# Tuning a nanobody against a peptidoglycan deacetylase

The target is a peptidoglycan N-acetylglucosamine deacetylase from Nocardiopsis, a type of enzyme that removes acetyl groups from bacterial cell wall sugars. The site is made mostly of loops and helices and mixes acidic, aromatic and aliphatic side chains.

Target sequence: MHRAAVGGVLATTGLLSLTTLPAAAETERTTPDCDNVKCVALTFDDGPGRYTDELLDILDENDAKATFYLLGSKLDSYTEEVERMVDEDHEVGNHTWDHADLADLSAGEIKEDLDRTDKAIKDVTGQMPTTMRPPYGSLSDTARETIDKPMLLWDVDTLDWQHRDPETTVDIAAEETDEGSVLLFHDIHETTVDAIPDVLDTLSEDGYEFVTVDEMMGSEVESGSAYSDARSLD

Starting nanobody: QVQLQESGGGLVQAGGSLRLSCAASGYSVLYLIVGWYRQAPGKEREFVAAIYTPRLTEYADSVKGRFTISRDNAKNTVYLQMNSLKPEDTAVYYCAARKSGGDTFDYWGQGTQVTVSS

Numbering runs sequentially along each chain and follows no antibody scheme. Every structure and every effect on binding here is a computer prediction, not a measurement.

Each step mutates the template, meaning the best nanobody so far. The first template is the starting design, which cannot be placed reliably on the target.

## Step 1: Y27M and Y31N

Replacing two CDR1 tyrosines through Y27M and Y31N is predicted to strengthen binding greatly. A defined complex appears, with M27 lying against target G137. N31 rests on target L153 and W154 and hydrogen bonds to the backbone of that tryptophan.

Flexible methionine and compact asparagine may fit these target loops better than bulky rings do, though this step cannot divide the credit. Both mutations enter the template.

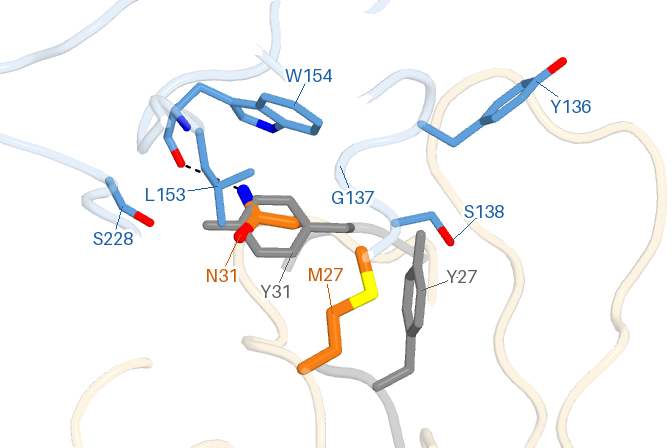
Y27M and Y31N near target G137, L153 and W154, with old side chains in gray, new ones in orange and target residues in blue. Dashes in these pictures mark polar contacts in a single prediction; the text goes by what most predictions agree on, which may be fewer bonds.

## Step 2: L30I and S100N

With L30I in CDR1 and S100N in CDR3, the design ranks far worse. In the template, L30 touches target D155 and makes a backbone hydrogen bond to target W154, while S100 meets that tryptophan and hydrogen bonds to target D157.

The variant has no dependable placement. Isoleucine's branching near the backbone or asparagine's extra bulk could be responsible. The template is unchanged.

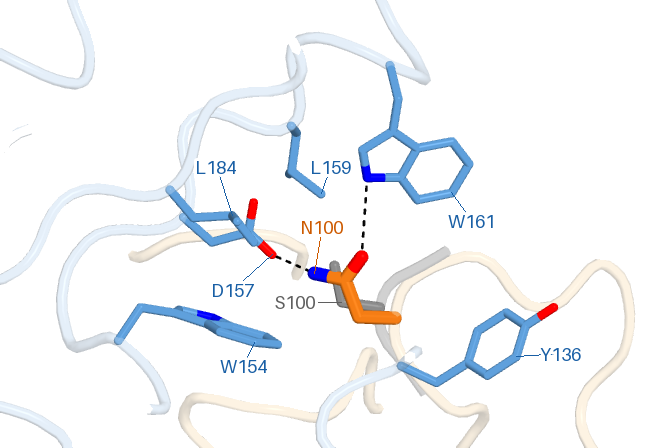
S100N beside target W154, D157 and L159.

## Step 3: I33V and K99N

Pairing I33V in CDR1 with K99N in CDR3 is predicted to weaken binding sharply, and neither is kept. I33 only grazes target L159 and Q162. K99 forms a salt bridge with target D101, lies along target Y136 and S138, and hydrogen bonds to the serine.

No reliable complex remains. Asparagine lacks lysine's charge and reach, which makes it a plausible cause, but the valine may also contribute.

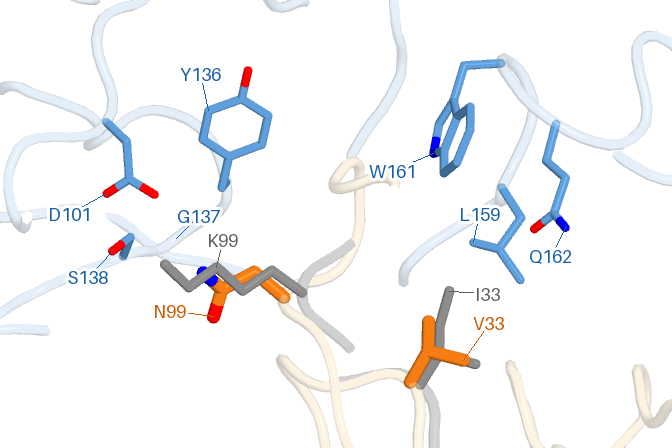
K99N and I33V with target D101, Y136, S138, L159 and Q162.

## Step 4: N31Y

N31Y alone restores the original tyrosine and ranks far worse, so N31 stays. Like asparagine, the tyrosine contacts target L153 and W154 and keeps the hydrogen bond to the backbone. The losses come elsewhere: nanobody T53 loses its packing against target E176, nanobody R55 its backbone hydrogen bond to that glutamate, and nanobody S100 its contact with target W154.

This single mutation shows that position 31 matters in itself. The larger ring probably nudges the other binding loops out of place.

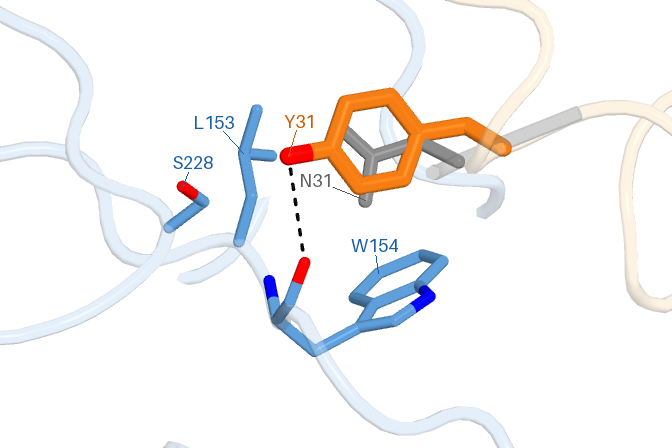
N31Y next to target L153, W154 and S228.

## Step 5: N31D and T53S

Combining N31D with the CDR2 mutation T53S greatly weakens predicted binding. The template has N31 against target L153 and W154, and T53 against target L159 and E176, with a hydrogen bond to the glutamate.

The variant cannot be positioned with confidence and is dropped. Aspartate may be unwelcome on an already acidic surface, and serine lacks a methyl group that may help threonine pack.

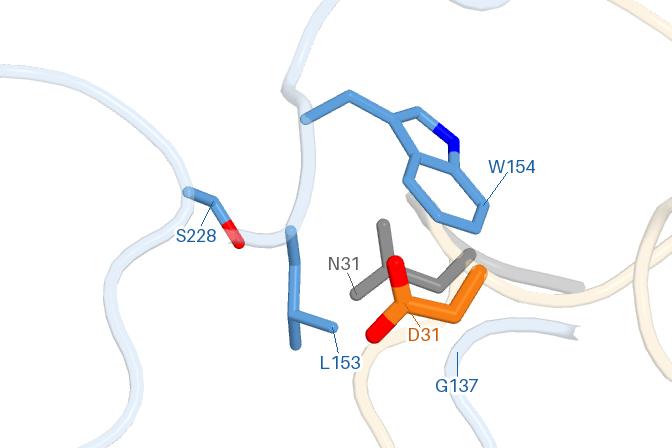
N31D, laid onto the template's pose, near target L153, W154 and S228.

## Step 6: V29I and N31Y

The CDR1 pair V29I and N31Y ranks far below the template and is set aside. Neither valine nor isoleucine at position 29 touches the target consistently, and Y31 again preserves asparagine's local contacts.

Nanobody I33 gains contact with target W161, but nanobody M27, L30 and S100 lose their packing against target G137, D155 and W154, respectively. Given step 4, the tyrosine could explain the decline by itself.

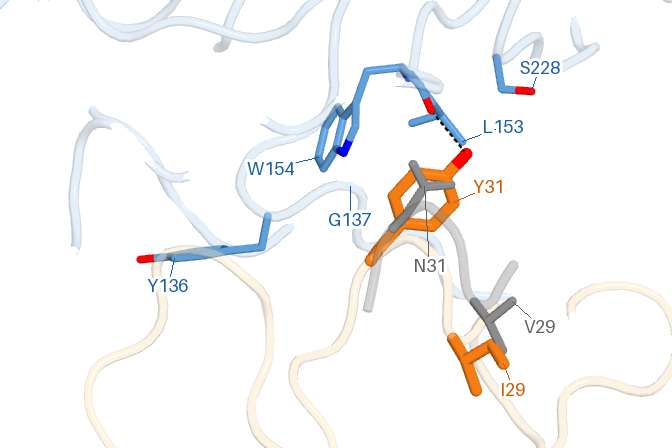
V29I and N31Y with target Y136, G137, L153 and W154.

## Step 7: L30E and G101N

L30E in CDR1, together with G101N in CDR3, is predicted to weaken binding substantially. The variant finds no convincing position, and the template stands.

L30 sits against target D155, so a glutamate there could bring like charges together. Nanobody G101 only brushes target Y136 and W161, but glycine may allow a loop shape or close approach that asparagine hinders. The two effects cannot be separated.

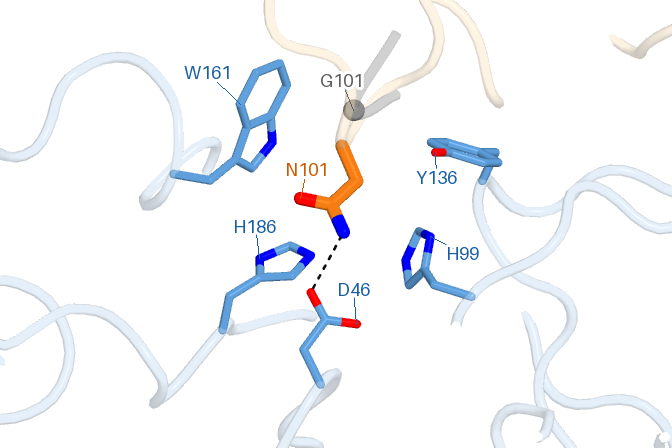
G101N among target H99, Y136, W161 and H186.

## Step 8: N31S

On its own, N31S ranks far worse and is not retained. Asparagine's fit against target L153 and W154 gives way to an uncertain placement of the whole nanobody.

Serine can form hydrogen bonds, but it may be too short to reach the target backbone while filling the same space. Being small and polar is apparently not enough.

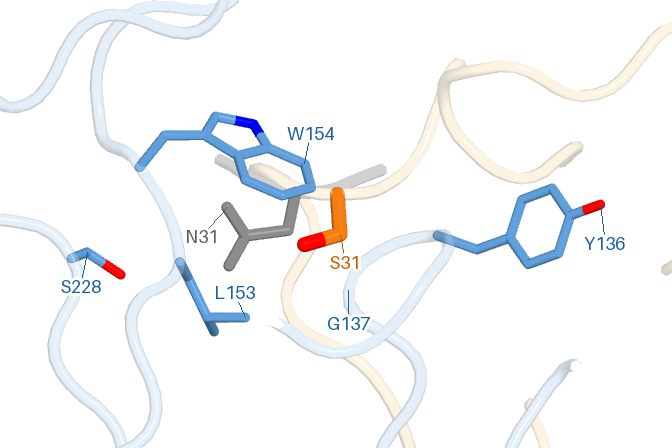
N31S beside target L153, W154 and S228.

## Step 9: P54A

The CDR2 mutation P54A leads to much weaker predicted binding, so the template keeps its proline. P54 leans on target E176, whereas the alanine variant has no trustworthy binding geometry.

Alanine gives up contact surface and proline's backbone restraint, probably without offering any interaction in return.

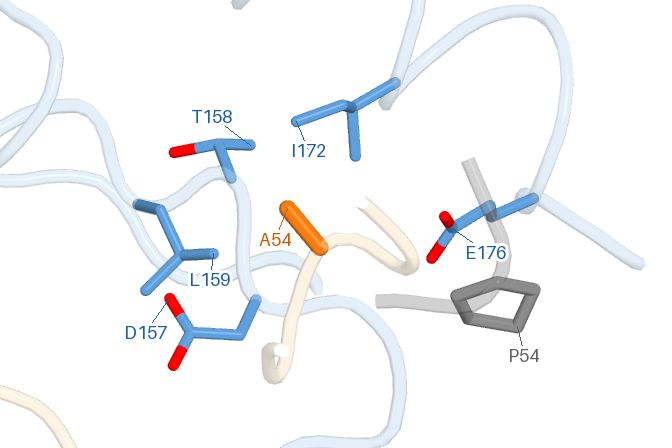
P54A, laid onto the template's pose, near target L159, I172 and E176.

## Step 10: P54R and G102R

With P54R in CDR2 and G102R in CDR3, the design ranks better. R54 keeps proline's contact with target E176, hydrogen bonds to its backbone and forms a salt bridge with target D178. Where G102 only skims target Y136 and W161, R102 lies against that tyrosine and makes a salt bridge with target D101.

Nanobody M27 and T53 lose their packing against target G137 and E176, respectively, but the new charge pairs appear to outweigh this. Both arginines join the template, their individual contributions unknown.

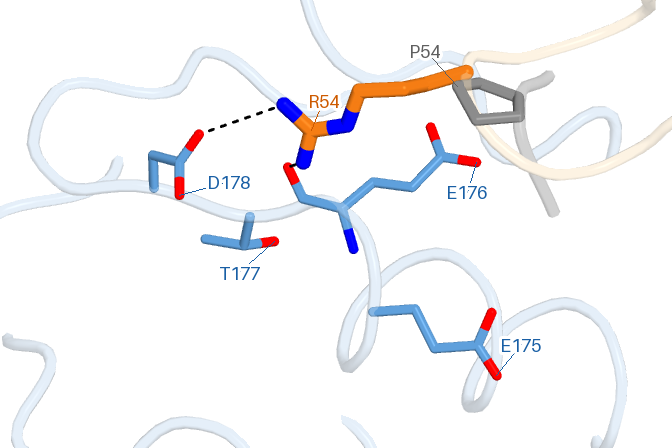
P54R alongside target E175, E176, T177 and D178.

## Step 11: I33V and T53Y

Adding I33V and T53Y is predicted to weaken binding severely, and both are discarded. In the template, I33 has only glancing contact with target L159 and Q162, while T53 touches that leucine and hydrogen bonds to target E176.

The variant yields no well-defined complex. Tyrosine may be too large for threonine's place, although I33V also appears in step 3 and cannot be assumed harmless.

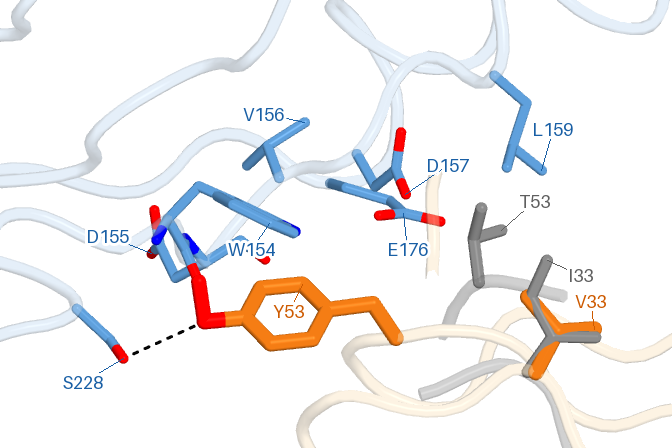
T53Y and I33V with target D155, D157, L159 and E176.

## Step 12: R54K

R54K exchanges one positive side chain for another and is predicted to strengthen binding. Lysine retains arginine's interactions with target E176 and D178, adds packing and a salt bridge with target D155, and hydrogen bonds through its own backbone to target E176.

In CDR1, G26 gains a backbone hydrogen bond to target R144, and M27 settles against target G137 and S138. Lysine's smaller charged tip may fit better between the aspartates, despite the nearby positive charge of target R231. K54 enters the template.

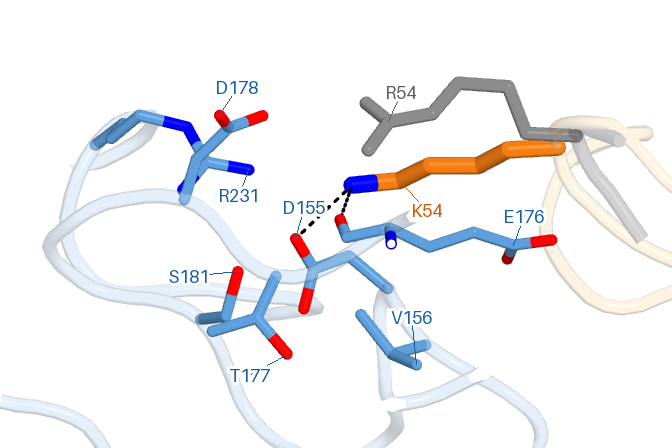
R54K among target D155, E176, D178 and R231.

## Step 13: M27D and Y52D

A design carrying M27D in CDR1 and Y52D in CDR2 ranks far worse, leaving the template as it is. M27 covers target G137 and S138, and Y52 rests on target L159.

With the aspartates, the nanobody's placement becomes unreliable. Lost nonpolar surface or repulsion from the acidic site could explain this, at either position.

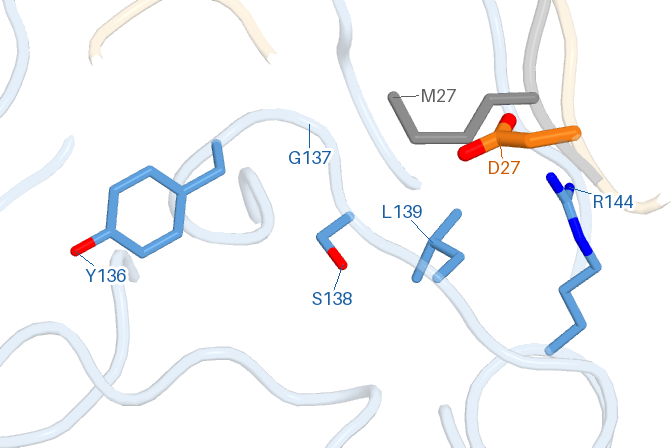
M27D, laid onto the template's pose, near target G137, S138 and R144.

## Step 14: N31Y and D103E

N31Y with the CDR3 mutation D103E ranks worse and is not carried forward. Y31 still touches target L153 and W154 but lacks asparagine's hydrogen bonds to target W154 and S228. Nanobody G26, M27 and L30 also lose contacts with target R144, S138 and D155, respectively.

Either acid at position 103 makes only faint contact with target W161, so the tyrosine is the likelier cause.

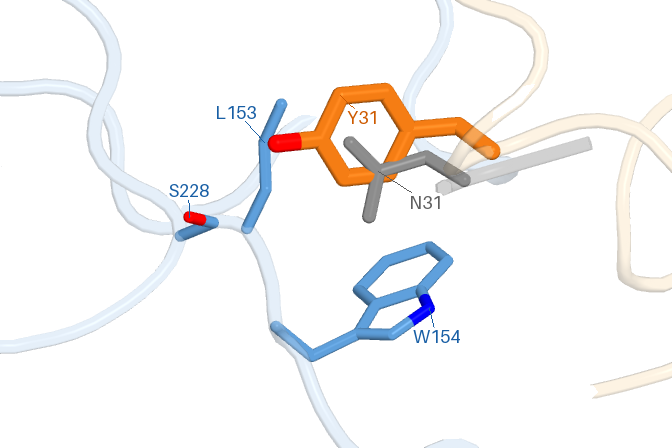
N31Y with target L153, W154 and S228.

## What this target wants from a binder

The best design is the template from step 12, which differs from the start by Y27M, Y31N, P54K and G102R. It ranks far better than the starting nanobody, and its interface is predicted with confidence.

Final nanobody: QVQLQESGGGLVQAGGSLRLSCAASGMSVLNLIVGWYRQAPGKEREFVAAIYTKRLTEYADSVKGRFTISRDNAKNTVYLQMNSLKPEDTAVYYCAARKSGRDTFDYWGQGTQVTVSS

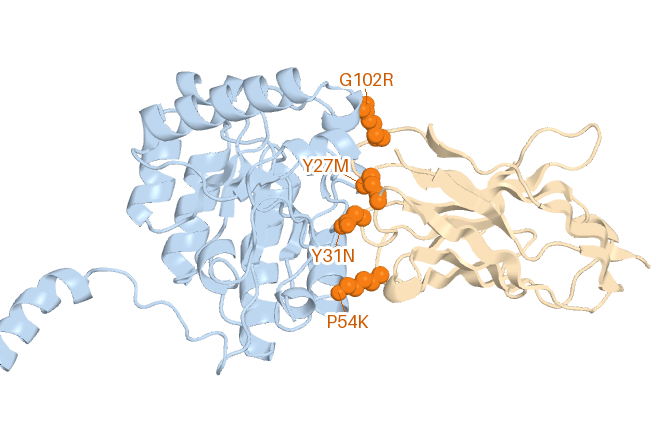
The whole final complex, with the target in pale blue, the nanobody in pale orange and side chains that differ from the start as orange spheres.

The predictions favor positive side chains that reach the target's acids. Lysine is preferred at nanobody position 54, where it pairs with target D155 and D178. Nanobody K99 and R102 both engage target D101 and Y136, though neither is tested alone.

At nanobody position 31, the predictions favor asparagine, a compact, neutral side chain that hydrogen bonds to the backbone of target W154. Evidence from paired mutations also supports keeping the nanobody's hydrophobic M27, L30 and Y52 for packing, and its small hydroxyl-bearing T53 and S100 for hydrogen bonds to target E176 and D157.

The predictions disfavor tyrosine or serine at position 31 and alanine at position 54. Added negative charge in CDR1 or CDR2 also looks best avoided, although each such mutation is tried alongside another.